The target is an ESAT-6-like protein.

Target sequence: MDMSTVSEIKNKASRVSEVKSDINSEASSCYGQVNDSSSWWQGDAAKAFRTGYKELHTDIKSLISKMTSLSSNLSSLSSKVQRADDEKRLAAEAAARAEAQKKASKIMQY

Starting binder sequence: SRRTAREEIDEFVERVERTAARYADDDDPELPEEVRRHFGIMLLVFVLTNPRIAREDPEAAREVAERGLAVIEPYLTPEQAAAFREAIEELSS

A model of the two together, with the target as the first chain:
Amino acid sequence: MDMSTVSEIKNKASRVSEVKSDINSEASSCYGQVNDSSSWWQGDAAKAFRTGYKELHTDIKSLISKMTSLSSNLSSLSSKVQRADDEKRLAAEAAARAEAQKKASKIMQY
Amino acid sequence: SRRTAREEIDEFVERVERTAARYADDDDPELPEEVRRHFGIMLLVFVLTNPRIAREDPEAAREVAERGLAVIEPYLTPEQAAAFREAIEELSS
């Protein structure tokens, strides 16, 4: 049924938002841990690690942005599907009323 | 009492896998792969920024860090991969 499809889209948007929230929280924690490592871990290997991680952190922020857009697009899609279903229902109701009026007019001729 | 290094590793891995599984049945296969890549990074960082873990259980720490690196290595430059591998060696020795 059309409401099941709208519900499925909304559920996907919610799952994406939850995963994004988890990733954002874990990424923030990782970033802090990597920064804090400078207090106890020195040397060329440590510096190369921190530099490499910060480059990857940019990729994580891009992923979070993609997930935000996906959740928003899914929410917009569910609204469009809901509106299309409403339009079909209203058109069917109008056609039913027109058919009933046509039948009523035919009866009155007689 | 304080949790062992192995218990901390297992709990972290379970949390990462649970989060990834929330997305496993999505119709968009590209996003689950990007999420998996991010969690590979988290496995690596967890070990490398937690030197107590490497001291208490160096074999388990190396295993988890190498697992994380293997997940993300296709997306790394050779320089980044070398930096992460060198970091694993330093903390495991």
């Amino acid at each position: 049924m059309d409401m099941s499809t709208v519900s499925e889209i909304k559920n996907k948007a919610s799952r994406v938002s939850e995963v994004k929230s988890d990733i954002n929280s874990e990424a923030s924690s990782c970033y802090g841990q990597v920064n804090d490592s400078s207090s106890w871990w020195q040397g060329d290997a440590a510096k190369a690690f921190r530099t490499g991680y910060k480059e990857l952190h940019t990729d994580i922020k891009s992923l979070i942005s993609k997930m935000t857009s996906l959740s928003s697009n899914l929410s917009s899609l569910s609204s469009k599907v809901q509106r299309a279903d409403d339009e079909k229902r209203l058109a069917a109701e109008a056609a039913a009323r027109a058919e009933a009026q046509k039948k009523a007019s035919k009866i009155m001729q007689y | 009492s304080r949790r062992t290094a192995r218990e901390e590793i297992d709990e972290f891995v379970e949390r990462v896998e649970r989060t990834a599984a929330r997305y496993a049945d999505d119709d968009d296969p590209e996003l689950p792969e990007e999420v998996r890549r991010h969690f590979g990074i988290m496995l690596l960082v967890f070990v490398l920024t937690n030197p107590r873990i490497a001291r208490e259980d160096p074999e388990a720490a190396r295993e988890v860090a190498e697992r994380g690196l293997a997940v993300i290595e296709p997306y790394l430059t050779p320089e980044q991969a070398a930096a992460f591998r060198e970091a694993i060696e330093e903390l495991s020795s």

All structures here are modelled, and every verdict on binding is a prediction drawn from them rather than a measurement.

## Candidate 1: Phe46Tyr

Is the Phe46Tyr variant going to bind the target worse than the starting design?

No, it is predicted to bind better, and it becomes the running best. The mutation adds a hydroxyl to an aromatic ring in the binder's second helix. Neither ring holds a steady contact with the target in this comparison, so the contacts leave the gain unexplained.

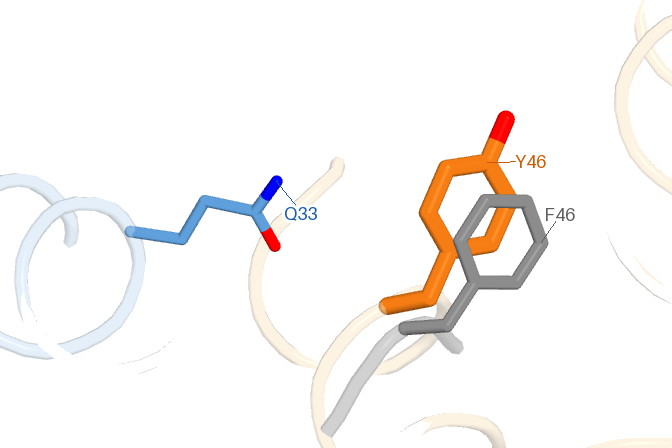
Phe46Tyr near target Gln33, with the old side chain in gray, the new one in orange and the target residue in blue. Dashes in these pictures mark polar contacts in a single prediction; the discussion ignores those that don't recur across predictions.

## Candidate 2: Asp28Ala/Leu48Tyr

Does the Asp28Ala/Leu48Tyr variant gain or lose affinity for the target?

It loses a great deal of predicted affinity and is discarded. In the running best, binder loop residue Asp28 only grazes target Leu70, while Leu48, in the second helix, nestles against target Trp41 and Phe49. The mutant cannot be placed reliably on the target. A bulky, polar-tipped tyrosine may fit poorly beside those rings, but either mutation could be responsible.

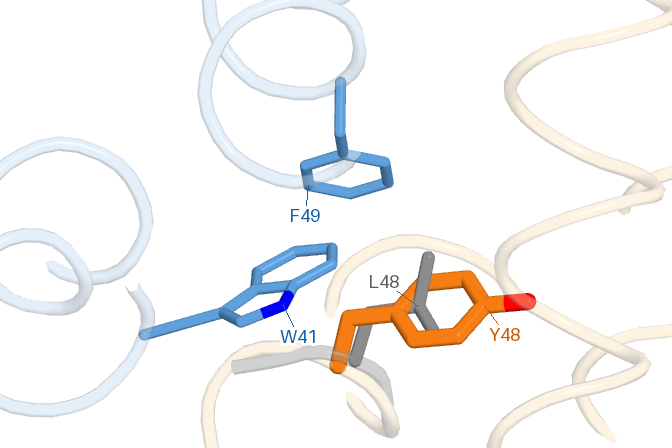
Leu48Tyr with target Trp41 and Phe49.

## Candidate 3: Thr49Asn

If Thr49Asn is introduced, does binding go down?

Yes, predicted binding drops sharply, so the threonine stays. From the binder's second helix, Thr49 hydrogen-bonds to target Gln33 and lies against target Gln33, Val34 and Phe49. With asparagine, no convincing complex emerges. The site probably needs both features of threonine, a hydroxyl for the polar partner and a methyl for the nonpolar ones, and an amide supplies only polarity.

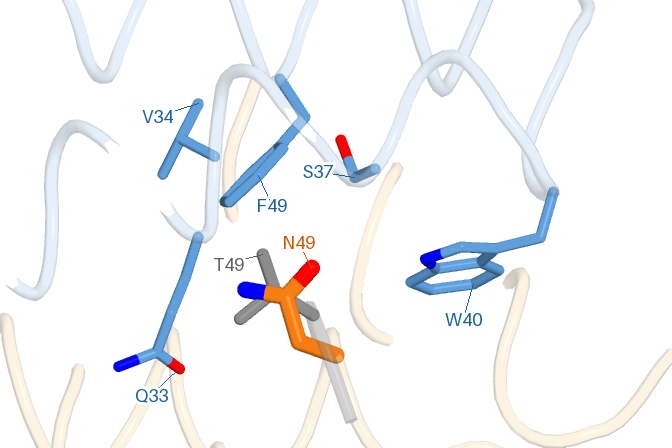
Thr49Asn among target Gln33, Val34, Ser37, Trp40 and Phe49.

## Candidate 4: Phe84Tyr

Does Phe84Tyr give the target a stronger partner than the running best?

No, the prediction is a weaker one, and the mutation is dropped. Phe84, in the binder's fifth helix, covers target Phe49, Gly52 and Leu56. Tyrosine gains a hydrogen bond to the backbone of target Tyr53 but gives up Leu56. Binder Leu76 and Ala83 also lose target Leu56 and Ala48, respectively. Accommodating the hydroxyl seems to disturb this nonpolar patch, at a cost that new contacts with target Lys66 and Trp40 do not repay.

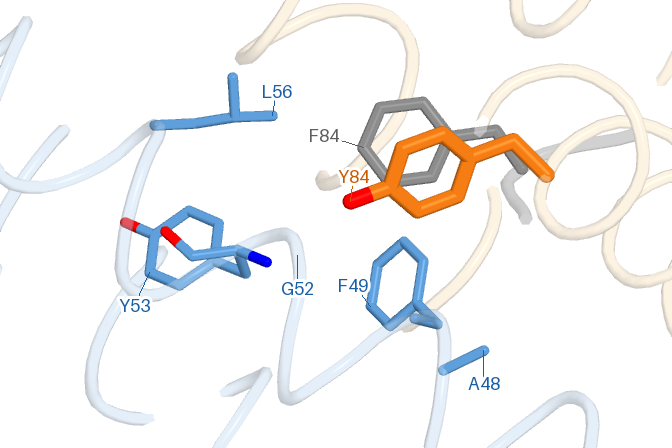
Phe84Tyr with target Ala48, Phe49, Gly52, Tyr53 and Leu56.

## Candidate 5: Tyr23Ser/Val45Leu

Does Tyr23Ser/Val45Leu hurt or help binding?

It hurts predicted binding badly, and neither mutation is kept. Tyr23, in the binder's first helix, contacts target Val19 and hydrogen-bonds to target Asp22. Val45, in the second helix, sits among target Cys30, Val34 and Tyr53. The mutant has no dependable bound arrangement. Serine may be too short to replace the ring, or leucine may have an unsuitable shape, and the pairing cannot separate the two.

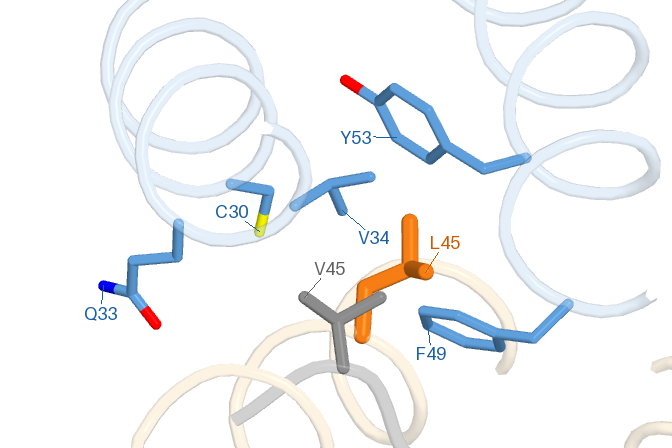
Val45Leu with target Cys30, Gln33, Val34, Phe49 and Tyr53.

## Candidate 6: His38Phe/Ala54Arg

How would binding shift if the binder took on His38Phe/Ala54Arg?

It is predicted to strengthen, and both mutations join Phe46Tyr in the running best. In the binder's second helix, Phe38 keeps histidine's contacts with target Ile23, Ala27 and Ile60 and adds Glu26. In the third helix, Arg54 reaches target Trp40 and Trp41, where alanine has no lasting partner. Binder Leu44 also meets target Phe49. Phenylalanine plausibly suits its largely nonpolar surroundings, and arginine often lies favorably against tryptophan rings, but neither can be credited alone.

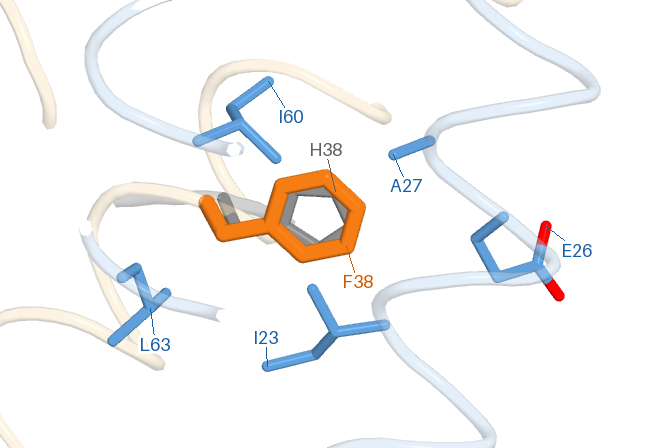
His38Phe with target Ile23, Glu26, Ala27, Ile60 and Leu63.

## Candidate 7: Arg22Ser/Arg54Ala

Will the Arg22Ser/Arg54Ala variant bind the target worse?

Yes, its modelled binding is worse, so both arginines remain. Arg22, in the binder's first helix, forms a salt bridge with target Asp22, which serine exchanges for a backbone hydrogen bond to target Arg15. Returning binder position 54 to alanine removes the contacts with target Trp40 and Trp41. Both long, charged side chains may contribute, though their shares are unknown.

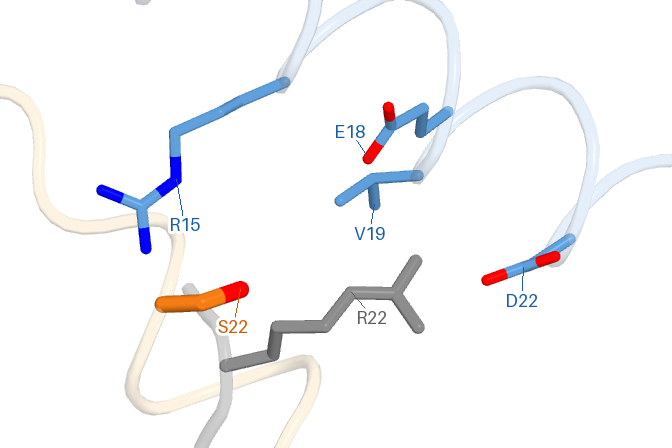
Arg22Ser with target Arg15, Glu18, Val19 and Asp22.

## Candidate 8: Phe12Tyr

Is affinity gained or lost with Phe12Tyr?

Neither: predicted affinity is about the same, and the running best stands. Position 12, in the binder's first helix, makes no sustained target contact with either ring. A salt bridge appears elsewhere, between binder Asp25 and target Lys12, without evident benefit.

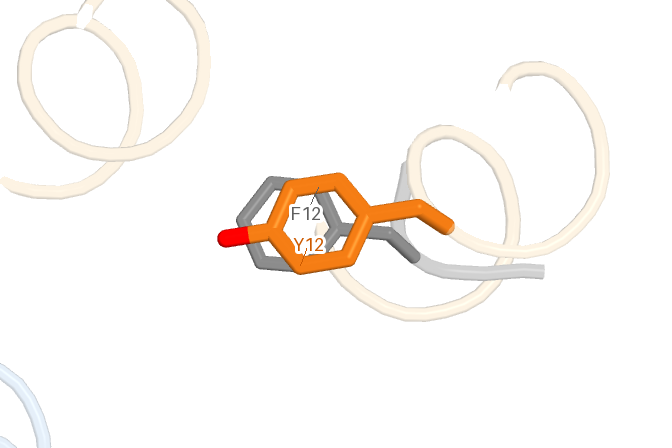
Phe12Tyr, with no target residue close enough to be drawn.

## Candidate 9: Leu44Val

If the binder carries Leu44Val, does binding fall?

No, computed binding holds steady, and the mutation is not adopted. Leu44, in the binder's second helix, rests against target Phe49, which the shorter valine only brushes. Binder Thr49 also loses contact with target Ser37. These contacts appear to matter little.

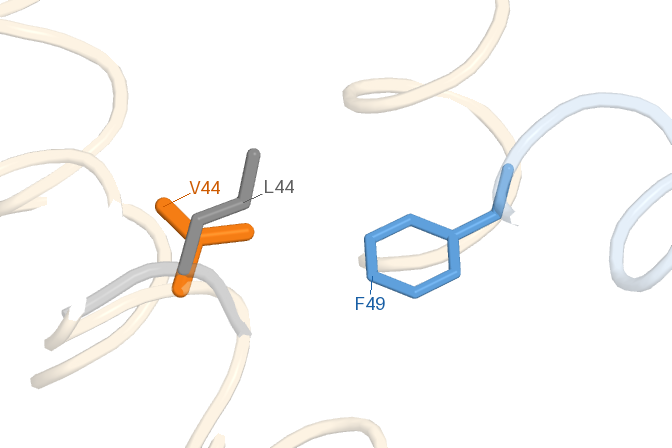
Leu44Val beside target Phe49.

## Candidate 10: Glu90Lys

Would Glu90Lys make a stronger partner for the target?

No, an equivalent one is predicted, so glutamate stays. Glu90, in the binder's fifth helix, hydrogen-bonds to target Trp41, whereas lysine merely skims target Ala45. Since the bond can go and the charge can reverse with little effect, this position is probably peripheral.

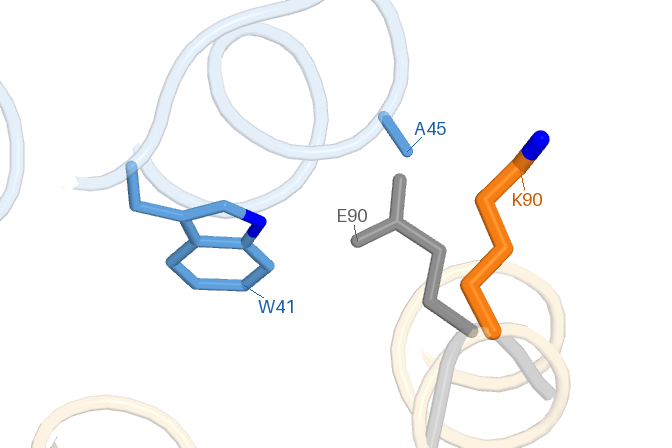
Glu90Lys with target Trp41 and Ala45.

## Candidate 11: Thr19Ile

Does Thr19Ile hurt or help the binder's hold on the target?

It helps predicted binding and enters the running best. Thr19, in the binder's first helix, scarcely reaches target Asp22, while isoleucine settles against both Asp22 and Ile23. Nearby, binder Met42 gains target Ala27 and Cys30, although binder Ile41, Leu44 and Val45 lose some packing. Replacing a hydroxyl with more hydrocarbon probably extends the hydrophobic cluster around target Ile23, which binder Phe38 already touches.

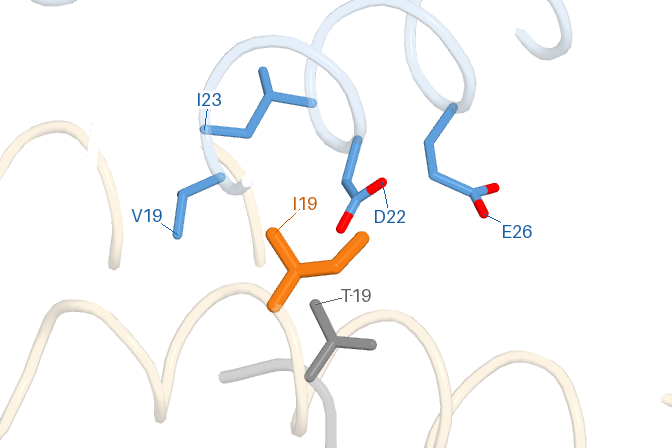
Thr19Ile with target Val19, Asp22, Ile23 and Glu26.

## Candidate 12: Arg15Lys/Glu34Lys

What would happen to binding with Arg15Lys/Glu34Lys?

It is expected to weaken, and the pair is set aside. In the binder's first helix, Lys15 preserves arginine's packing and salt bridge with target Glu26. In the second helix, Glu34 lies along target Leu63 and Lys66 and pairs with the latter's charge, whereas Lys34 keeps only faint contact with them. Putting like charges together is the likelier cause, though it is not tested alone and packing also shifts along the second helix.

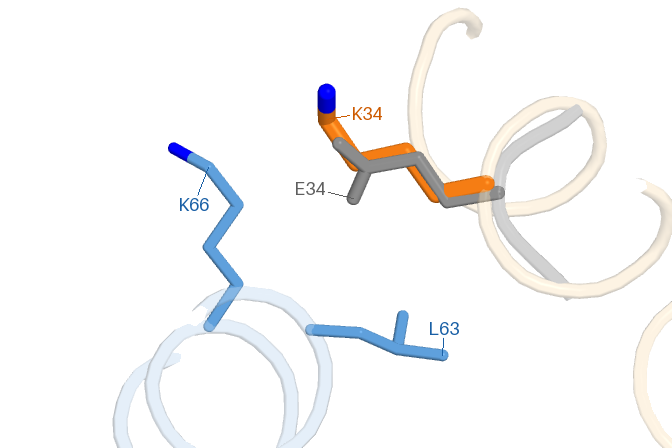
Glu34Lys with target Leu63 and Lys66.

## Candidate 13: Phe38Trp/Ala87Tyr

Is the Phe38Trp/Ala87Tyr variant going to bind less well?

No, it is predicted to bind about equally, and the running best is unchanged. Binder Trp38 meets the same target residues as phenylalanine: Ile23, Glu26 and Ile60. In the fifth helix, Tyr87 trades alanine's contact with target Trp41 for Ala45, keeps target Phe49 and hydrogen-bonds to its backbone. Elsewhere, binder Thr49 gains contacts while binder Arg54 loses target Trp41. The larger rings seem to redistribute contacts without a net gain.

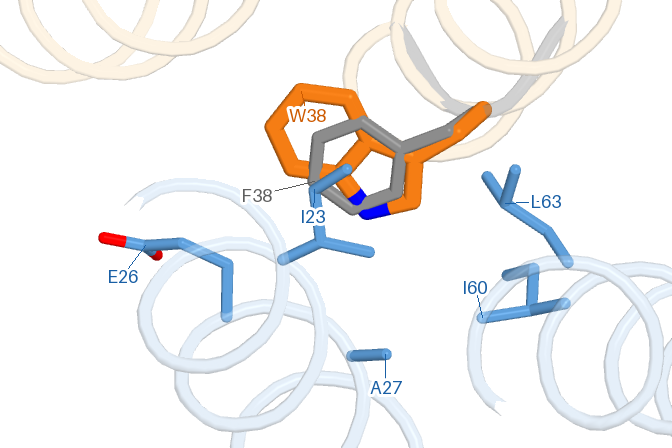
Phe38Trp with target Ile23, Glu26, Ala27, Ile60 and Leu63.

## Candidate 14: Ala83Asp

Does Ala83Asp raise or lower affinity?

Neither: modelled affinity is essentially unchanged, and alanine is retained. Both side chains at this position in the binder's fifth helix touch target Ala48, and binder Ile72 picks up target Leu56 in the mutant. The site may be open enough for the new charge to stay in water.

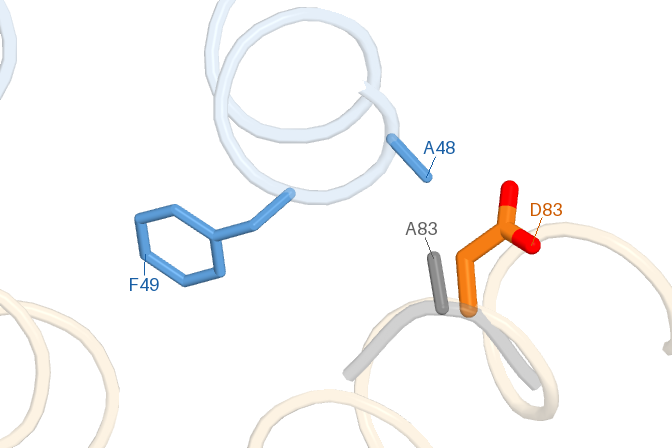
Ala83Asp with target Ala48 and Phe49.

## Candidate 15: Ile19Asn/Val45Tyr

With Ile19Asn/Val45Tyr in place, does binding go down?

Yes, predicted binding drops, and neither mutation is carried forward. Binder Asn19 loses target Ile23 and hardly meets Asp22, much like the earlier threonine. Binder Tyr45 keeps valine's contacts with target Cys30, Phe49 and Tyr53, adds Val34 and Leu56, and hydrogen-bonds to the backbones of Phe49 and Tyr53. Lost hydrophobic packing at position 19 may outweigh these additions, or tyrosine may carry a cost of its own. Because this larger ring still allows a modelled complex, size at position 45 alone is unlikely to explain the Tyr23Ser/Val45Leu result.

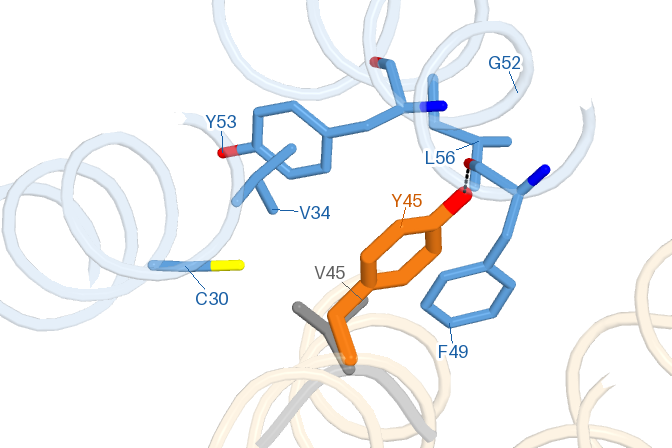
Val45Tyr with target Cys30, Val34, Phe49, Gly52, Tyr53 and Leu56.

## Candidate 16: Asp28Trp/Leu48Ile

Does Asp28Trp/Leu48Ile offer the target a stronger partner?

No, the computed result is an equivalent one, so the running best stays. In the binder's loop, Trp28 replaces a salt bridge to target Lys12 with packing against target Lys12, Val16 and Leu74. Binder Ile48 keeps leucine's contact with target Phe49 and adds Trp41. Aspartate thus seems dispensable at position 28, which points to tyrosine as the likelier problem in Asp28Ala/Leu48Tyr without proving it.

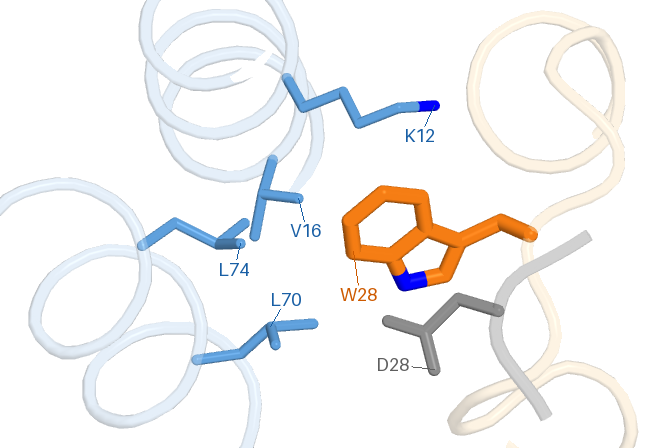
Asp28Trp with target Lys12, Val16, Leu70 and Leu74.

## The overall best design

Candidate 11 is the overall best. It carries Thr19Ile/His38Phe/Phe46Tyr/Ala54Arg and is predicted to bind far better than the starting design, with a confidently modelled interface.

Final binder sequence: SRRTAREEIDEFVERVERIAARYADDDDPELPEEVRRFFGIMLLVYVLTNPRIRREDPEAAREVAERGLAVIEPYLTPEQAAAFREAIEELSS

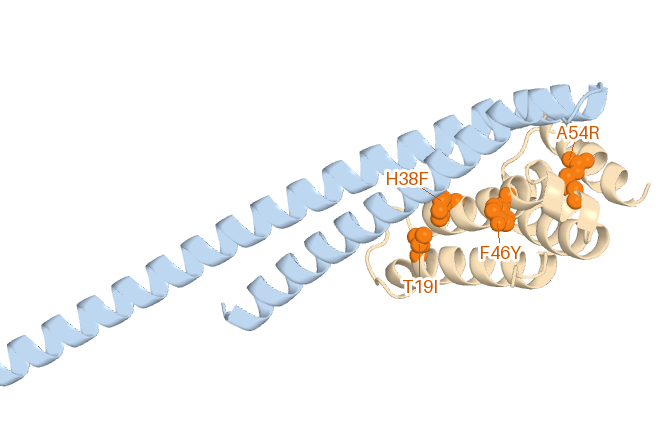
The whole final complex, with the target in pale blue, the binder in pale orange and the side chains that differ from the start as orange spheres.

## What this target wants from a binder

The predictions favor a largely nonpolar core built on the binder's second helix, where Phe38, Ile41, Met42, Val45 and Leu48 cover a target surface that includes Ile23, Cys30, Phe49, Leu56 and Ile60. The flanking helices extend it, with isoleucine preferred to threonine at binder position 19 and phenylalanine to tyrosine at 84. Binder position 49 favors threonine, which can both pack and hydrogen-bond. Position 46 favors tyrosine over phenylalanine, for unclear reasons.

Around this core, the favored design matches charges, setting binder Arg15 against target Glu26, binder Arg22 near target Glu18 and Asp22, and binder Glu34 against target Lys66. It also lays binder Arg54 against target Trp40 and Trp41. Support for these choices, and for a hydrophobic ring at binder position 38, comes only from paired mutations. Binder positions 12, 44, 83 and 90 tolerate the substitutions tried without benefiting.

The predictions argue most directly against asparagine at binder position 49 and tyrosine at 84. More tentatively, they disfavor tyrosine at 48, lysine at 34, asparagine at 19, and serine at 23 combined with leucine at 45. Overall, they favor preserving snug nonpolar packing over trading it for an extra hydrogen bond.